The target is basic phospholipase A2 PA-9C-like isoform X1 from Ptychodera flava: MAFRTVARHKVLGLLFGLCFLTTHCFAEEDNTELEDEVSEETVGAQNLLQFGGMILCTTRRNPLDYNNYGCYCGKGGSGRAVDGVDRCCETHDRCYSNAIKNHGCPSWYVYVASYNAVCTRCLPLWSYGFHHRRKCKHAVCQCDSEAAKCFARNTYNRSYKGYDKKKNC

The starting design is a 77-residue minibinder: QEESKKYEKNLKEARKAVREIVKKYKGNPDKINKEVIKYMKKINNIPEHELPPEKFGPDAVSPQDFQVILMEELMKQ

A model of the two together, with the target as the first chain:
């Protein structure tokens, strides 16, 4: 039984008559949310672990199994994908490229983005409020979610772990 | 090829640094994450509040490299 305590954000007192005497009465009491738009450059706004956590949640495999696999999983990417897992990685690489091109992601940020998700479910864009990177955060979440789900529905072949990309890709 | 050797040296140094961070803050993954990101920005000459260059140099240990390195060192602990 989950009981939700409703102690919400603000409890705006209904002092209509008095609040008209100060131009900032409600604005200052409601402006605490605006201060939550902290710089993305702070350490607390970045996360190296979210994609790995999403992979673990969906596949129940060590996320490192999907590094250095085939031609596309891990750093780099060229040639023909070797199987379904490798195609997931190829699509994920393109998804990041699209986020950089079209959704305001700095190229470095796709690997350290913090985003709002429960397992593979990305929360809606409005969950970020007016955050200046909200479109980027949401796009990276969608990229990671689709990759994690794609991994879960494809057979993992251990012979492609540690694949010689220079030779075969 | 000389650039490839330099990259591999930088990776070794980064892995050693991440290992020490993981050891120092054992049991605190949020602190580990923050400290590794600080280190990543430091060695790439990125002020904490600034965006990195669009491309990292061929010898740089990138954010993608750190994502993998951190996961590897965590799995050892």
């Amino acid at each position: 039984m989950a009981f939700r305590t409703v102690a919400r954000h603000k409890v705006l007192g209904l002092l209509f008559g008095l609040c008209f005497l100060t131009t900032h009465c409600f604005a200052e009491e409601d402006n605490t949310e605006l201060e939550d738009e902290v710089s993305e450059e702070t350490v607390g706004a970045q996360n190296l672990l979210q994609f790995g956590g999403m992979i673990l949640c969906t596949t129940r495999r060590n996320p490192l199994d999907y590094n250095n696999y085939g031609c596309y999983c891990g750093k780099g990417g060229s040639g023909r994908a070797v199987d379904g897992v490798d195609r997931c990685c190829e699509t994920h690489d393109r998804c990041y490229s699209n986020a950089i091109k079209n959704h305001g992601c700095p190229s470095w940020y796709v690997y350290v983005a913090s985003y709002n998700a429960v397992c593979t479910r990305c929360l809606p864009l409005w969950s970020y409020g007016f955050h200046h990177r909200r479109k980027c955060k949401h796009a990276v979440c969608q990229c990671d979610s689709e990759a994690a789900k794609c991994f879960a529905r494809n057979t993992y072949n251990r012979s492609y772990k540690g694949y010689d990309k220079k030779k075969n890709c | 090829q000389e650039e490839s050797k330099k990259y591999e040296k930088n990776l070794k140094e980064a892995r050693k640094a991440v290992r020490e961070i993981v050891k120092k803050y054992k049991g605190n993954p949020d602190k580990i994450n923050k400290e590794v990101i600080k280190y990543m920005k430091k060695i790439n000459n990125i002020p904490e509040h600034e965006l990195p260059p669009e491309k990292f140099g061929p010898d740089a240990v990138s954010p993608q490299d750190f994502q993998v390195i951190l996961m590897e060192e965590l799995m050892k602990q």

The site offers aromatic Trp108 and Tyr111, hydrophobic Leu48, Leu49 and Leu64, and positively charged Lys75. The binder meets it with three helices and a loop, chiefly through helix 3. All structures and binding changes here are computed by a model, not measured. Each mutant is built on and compared with the parent sequence, the best design so far.

What follows from changing glutamine 64 to serine and phenylalanine 66 to leucine, both in helix 3? Computed binding goes down. Gln64 hydrogen-bonds to the target's Gly74 backbone and lies against its Lys75 and Tyr111, while Phe66 only grazes its Leu48. Serine may be too short to substitute, though the mutant cannot be reliably placed.

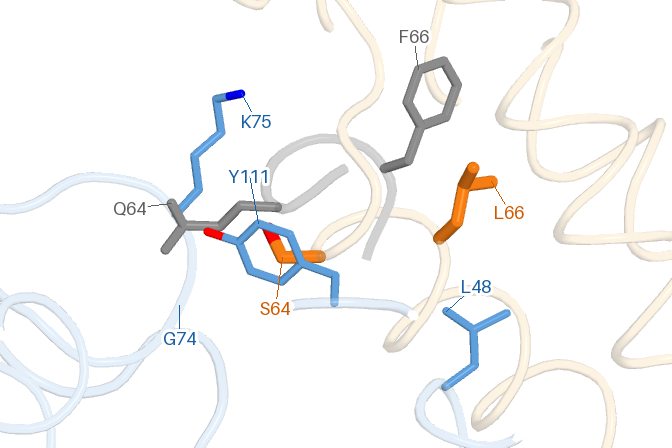
Glutamine 64 to serine and phenylalanine 66 to leucine, old side chains gray and new orange, with target Leu48, Gly74, Lys75 and Tyr111 blue. Dashes in these pictures mark polar contacts in a single prediction; the description keeps to bonds found in a majority of the models.

How about histidine 49 to leucine in the loop, with valine 68 to alanine in helix 3? The pair is expected to hurt. The binder shifts, position 49 loses a faint contact with target Glu41, and the smaller alanine scarcely reaches target Asn67, where valine rested.

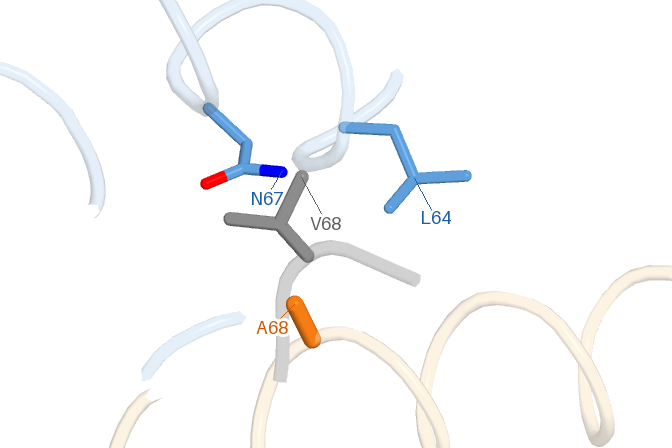
Valine 68 to alanine, with target Leu64 and Asn67.

What do tyrosine 7 to glutamine in helix 1 and histidine 49 to lysine do? They are predicted to be neutral, and the parent sequence stays. Lys49 finds no lasting partner, and Tyr7's hydrogen bond to target Lys75 disappears, so that bond seems dispensable here.

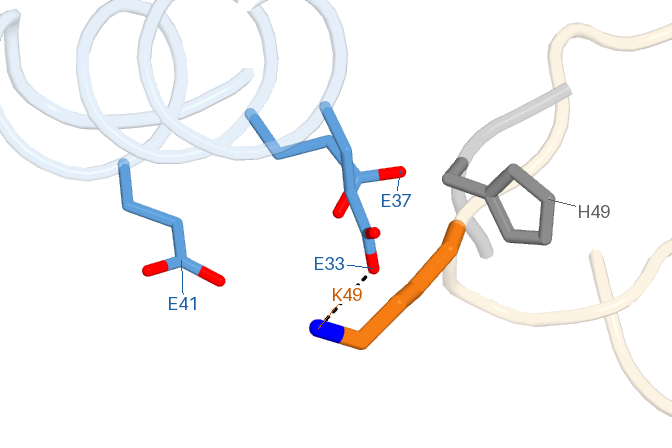
Histidine 49 to lysine, with target Glu33, Glu37 and Glu41.

What if the loop takes histidine 49 to leucine and leucine 51 to glutamate? This mutant comes out ahead in the prediction and becomes the parent sequence. Leu51 lay against target Pro106 and Trp108; glutamate keeps the tryptophan contact and adds a salt bridge to target Arg133. Leu49 has no stable contact, making the charge pair the likelier cause.

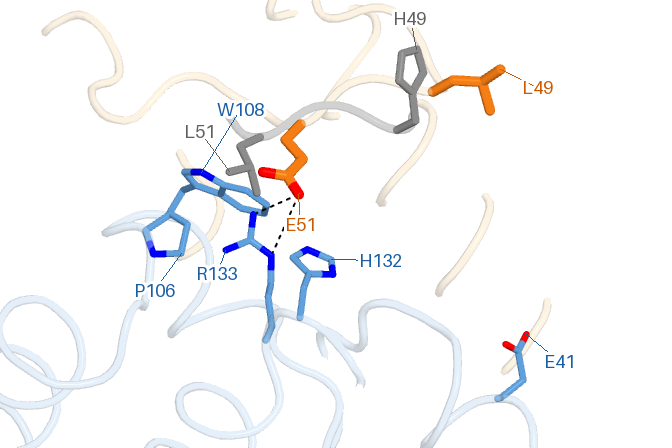
Leucine 51 to glutamate and histidine 49 to leucine, with target Glu41, Pro106, Trp108 and Arg133.

How do serine 62 to threonine in the loop and glutamine 64 to methionine fare? They are predicted to be deleterious. Position 62 loses its light touch on target Lys75. Methionine fits against target Gly74, Lys75 and Tyr111 but lacks glutamine's hydrogen bond, here to Tyr111. That loss may outweigh a new bond from binder Glu54 to target Ser107.

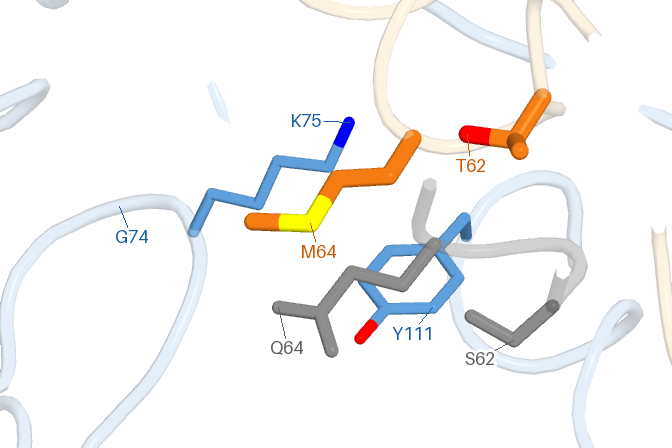
Glutamine 64 to methionine and serine 62 to threonine, with target Gly74, Lys75 and Tyr111.

Further along helix 3, what of leucine 70 to serine and methionine 75 to histidine? Computed binding goes down sharply. Leu70 covered target Leu48 and Leu49, and Met75 met target Asn62, Pro63 and Leu64. No dependable structure emerges, but polar replacements plausibly suit this largely oily surface poorly.

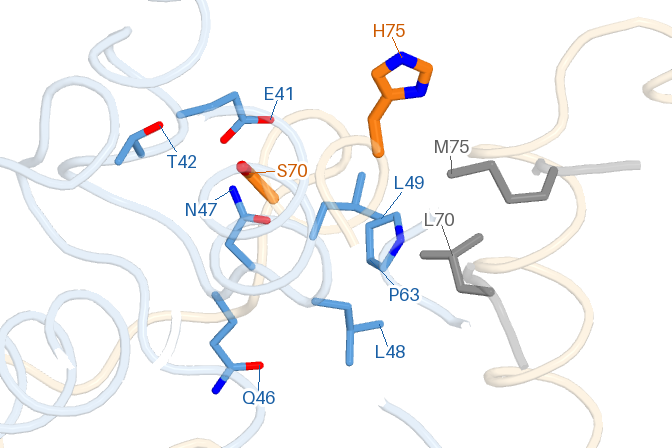
Leucine 70 to serine and methionine 75 to histidine, with target Leu48, Leu49 and Pro63.

What happens with lysine 41 to leucine in helix 2 and glutamate 51 to leucine? The mutant comes out far behind in the prediction. The binder moves, and position 51 loses its salt bridge to target Arg133 and most of its contact with target Trp108. Lys41 only brushed target Gln46, so suspicion falls on removing the glutamate.

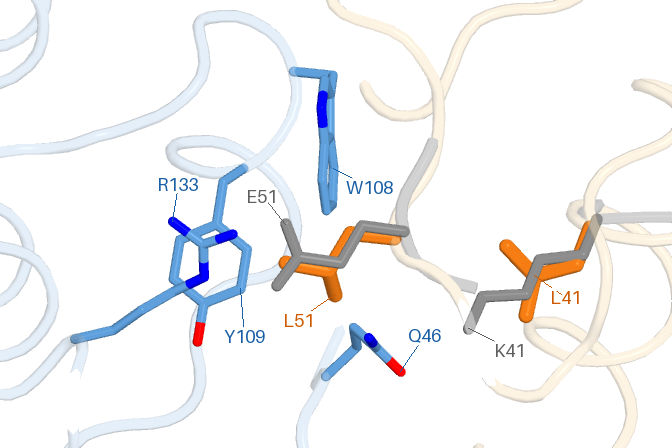
Glutamate 51 to leucine and lysine 41 to leucine, with target Gln46, Trp108 and Arg133.

And isoleucine 37 to phenylalanine in helix 2, with phenylalanine 66 to arginine? These are predicted to be severely damaging. Ile37 sat against target Gln46 and Leu48, with Phe66 at that leucine's edge. Added bulk or charge could be responsible, but the mutant's placement is too uncertain to tell.

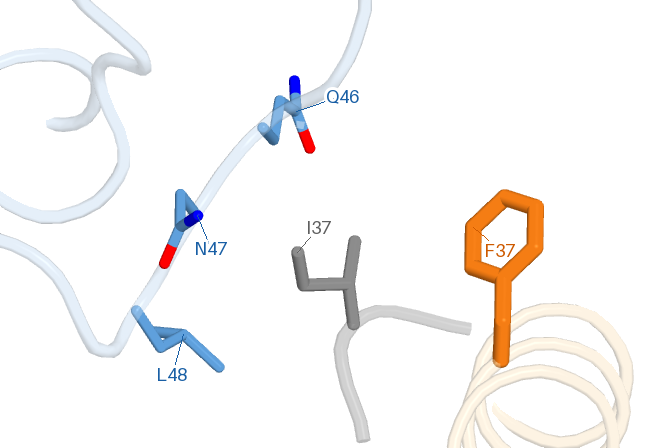
Isoleucine 37 to phenylalanine, with target Gln46, Asn47 and Leu48.

Where do tyrosine 7 to glutamate and, in the loop, proline 53 to tryptophan lead? Computed binding goes down. Position 7 loses its bond to target Lys75. Trp53 engages the target's Ser107 backbone and its Trp108, which proline hardly reached, and the shifted binder gains contacts with target Gln46. However, binder Glu51 loses its salt bridge, Pro52 its packing and Glu54 its backbone hydrogen bond, apparently a poor trade.

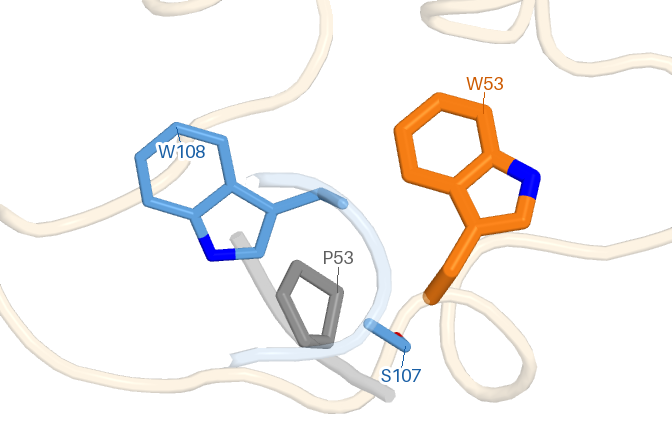
Proline 53 to tryptophan, with target Ser107 and Trp108.

What comes of glutamate 2 to aspartate in helix 1 and glutamate 72 to isoleucine in helix 3? They are expected to help, and both are carried forward. Position 2 has no regular partner either way. Position 72 stays against target Leu64, which probably prefers a hydrophobic neighbour to a charged one. The binder also resettles: its Asn33 reaches target Val112 and Ser114, and its Ile37 reaches target Trp108, while its Val36, Gln67 and Leu70 leave target Leu48.

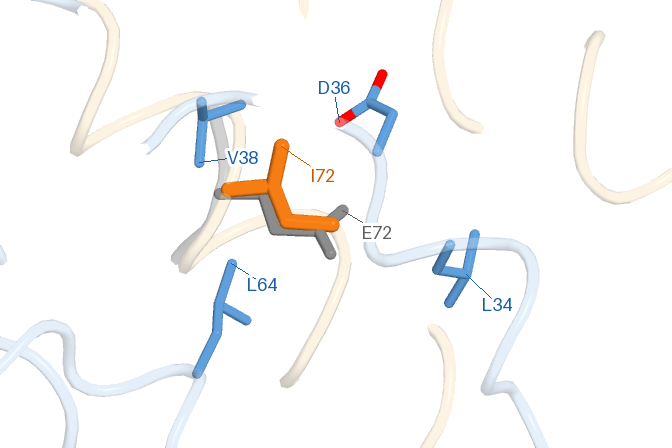
Glutamate 72 to isoleucine, with target Leu34, Val38 and Leu64.

What about proline 52 to histidine and proline 58 to serine, both in the loop? This mutant comes out behind in the prediction. It docks differently, and position 52 no longer rests on target Trp108. Position 58 holds no contact in either form, though both prolines may stiffen the loop.

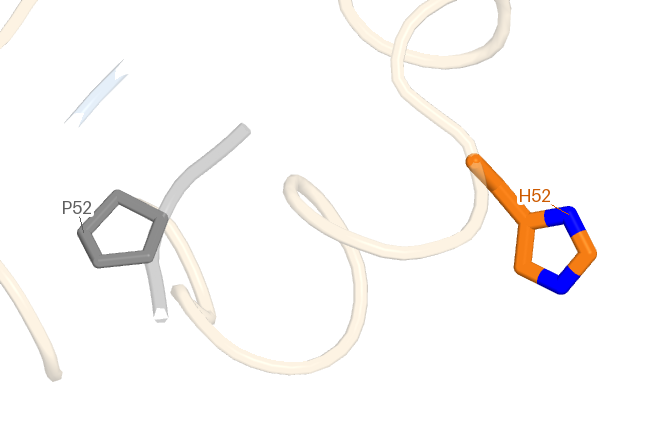
Proline 52 to histidine, with no target residue near enough to draw.

How does the design respond to glutamate 8 to tyrosine in helix 1 and serine 62 to threonine? The pair is predicted to be beneficial and joins the parent sequence. Tyr8 hydrogen-bonds to target Glu29, an acid that the previously unpartnered glutamate would tend to repel. Position 62 merely skims target Lys75 before and after, so tyrosine seems the likelier contributor.

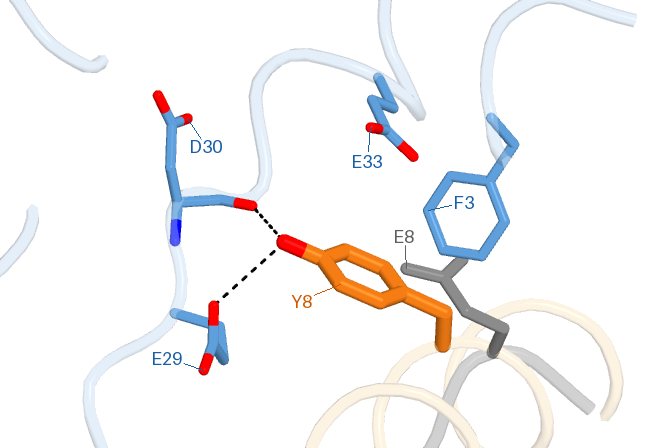
Glutamate 8 to tyrosine, with target Glu29, Asp30 and Glu33.

What is the effect of glutamate 51 to tyrosine with methionine 71 to alanine in helix 3? Computed binding falls steeply, leaving no trustworthy arrangement. Tyrosine cannot reproduce the salt bridge to target Arg133, and alanine is probably too small to cover target Phe51, Gly52 and Leu64 as methionine did. Either loss could matter.

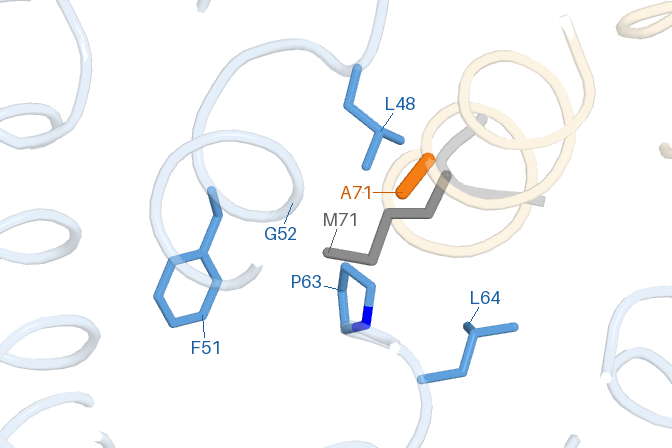
Methionine 71 to alanine, with target Phe51, Gly52 and Leu64.

How about aspartate 30 to lysine in helix 2 and isoleucine 72 to leucine? They are expected to hurt badly. Position 30 trades a marginal contact with target Ser114 for equally marginal ones with target Glu37 and Glu40. Leu72 keeps target Leu64 but loses target Leu34, suggesting that side-chain shape matters. As the binder slides, its Pro29, Met71 and Met75 also lose contacts, although its Gln67 gains a bond to the target's Tyr111 backbone.

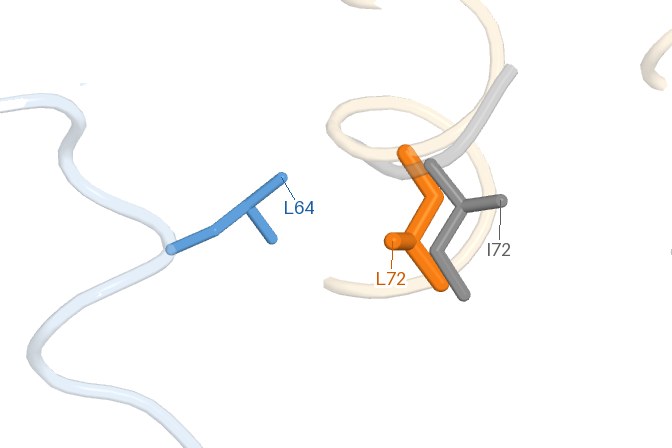
Isoleucine 72 to leucine, with target Leu64.

What do arginine 15 to alanine in helix 1 and phenylalanine 66 to tryptophan bring? They are predicted to be strongly deleterious, and the complex is unresolved. Arg15 formed a salt bridge with target Glu37 and a hydrogen bond to the target's Leu34 backbone, neither of which a methyl group can supply. Phe66 hardly met target Val112, but tryptophan's bulk may also contribute.

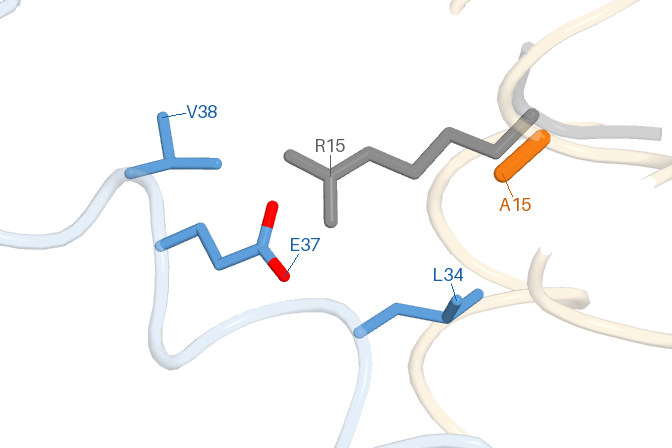
Arginine 15 to alanine, with target Leu34, Glu37 and Val38.

What if tyrosine 7 to phenylalanine accompanies glutamate 54 to arginine in the loop? The mutant lands far behind in the prediction, with no reliable placement. Phenylalanine lacks the hydroxyl for bonding to target Lys75, yet losing that bond was tolerated earlier with glutamine. Glu54 only grazed target Ser107, so the contacts leave this large drop unexplained.

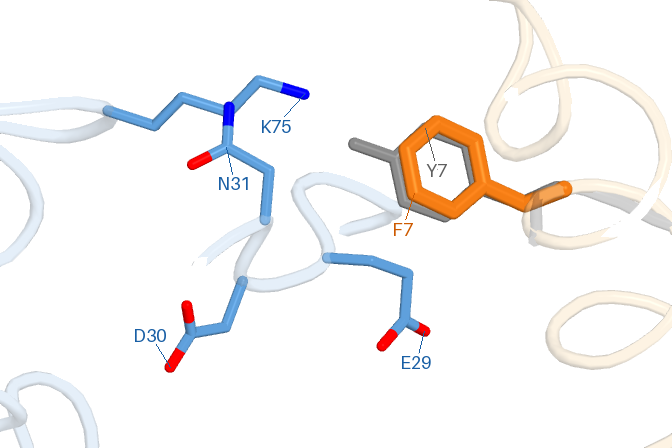
Tyrosine 7 to phenylalanine, with target Glu29, Asn31 and Lys75.

How do isoleucine 37 to valine and, in helix 3, glutamine 67 to methionine compare? Computed binding goes down a long way. Position 37 still meets target Trp108 and Val112, and position 67 still meets target Tyr111. The cost may be indirect, since a shift pulls binder Pro29 off target Leu49 and binder Met71 off target Phe51.

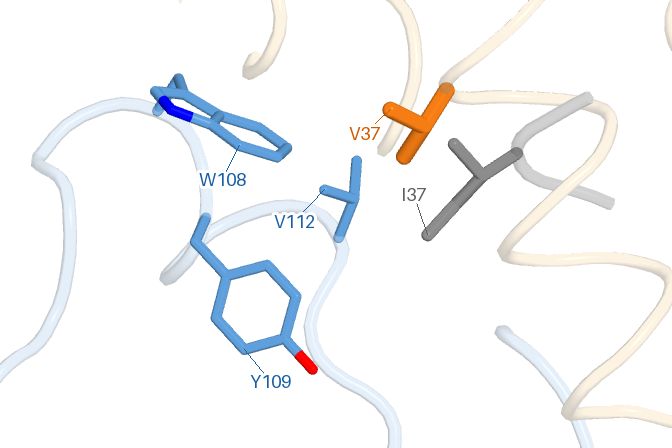
Isoleucine 37 to valine, with target Trp108, Tyr109 and Val112.

And methionine 40 to glutamine in helix 2, with isoleucine 72 to leucine? This pair is predicted to be highly damaging, and its position on the target is uncertain. Met40 lay on target Trp108, which may suit polar glutamine less well, while Ile72 spanned target Leu34 and Leu64. Leu72 again accompanies a large loss, though it is never tested alone.

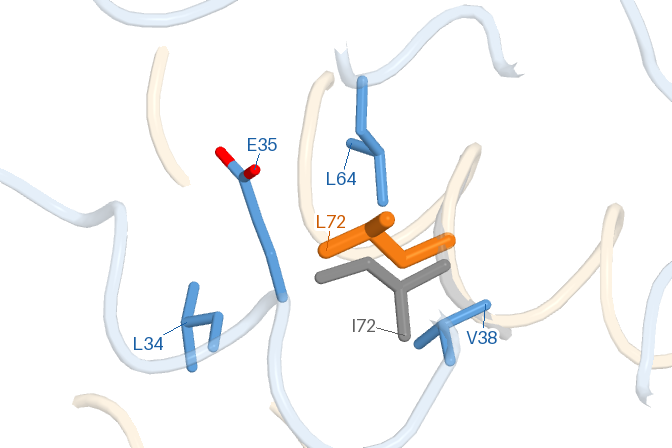
Isoleucine 72 to leucine, with target Leu34, Val38 and Leu64.

The best design, far ahead of the start in the prediction, carries Asp2, Tyr8, Leu49, Glu51, Thr62 and Ile72: QDESKKYYKNLKEARKAVREIVKKYKGNPDKINKEVIKYMKKINNIPELEEPPEKFGPDAVTPQDFQVILMIELMKQ

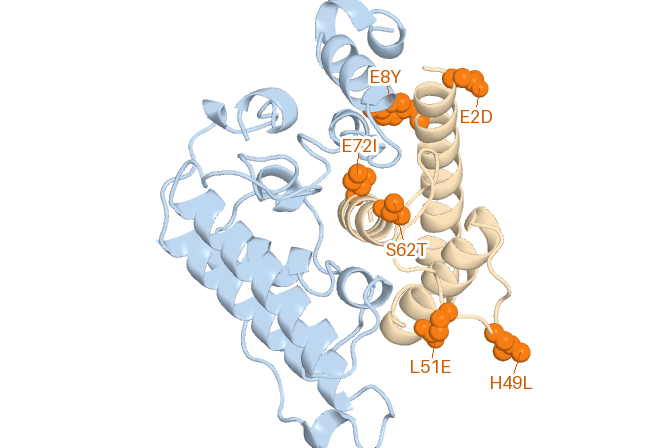
The whole final complex, target pale blue and binder pale orange, with side chains that differ from the start as orange spheres.

What, then, does this target want? The predictions favor a hydrophobic face on helix 3, with Met71, Ile72, Leu74 and Met75 covering the target's Leu34, Leu48, Leu49, Phe51 and Leu64. They also favor nonpolar Ile37, Met40, Pro52 and Pro63 of the binder around target Trp108.

Around these patches they favor matched polar partners: an acid at binder position 51 for target Arg133, arginine at 15 for target Glu37, tyrosine at 8 for target Glu29, and glutamine at 64 for the target's Gly74 backbone. Binder Asp65, never varied, pairs with target Lys75.

They disfavor shrinking the hydrophobic side chains or making them polar, removing the salt bridges at 15 and 51, and replacing the loop's prolines. Even mild replacements of the isoleucines at 37 and 72 accompany large computed losses. Because every mutant carries two replacements, each preference for a single position remains an inference.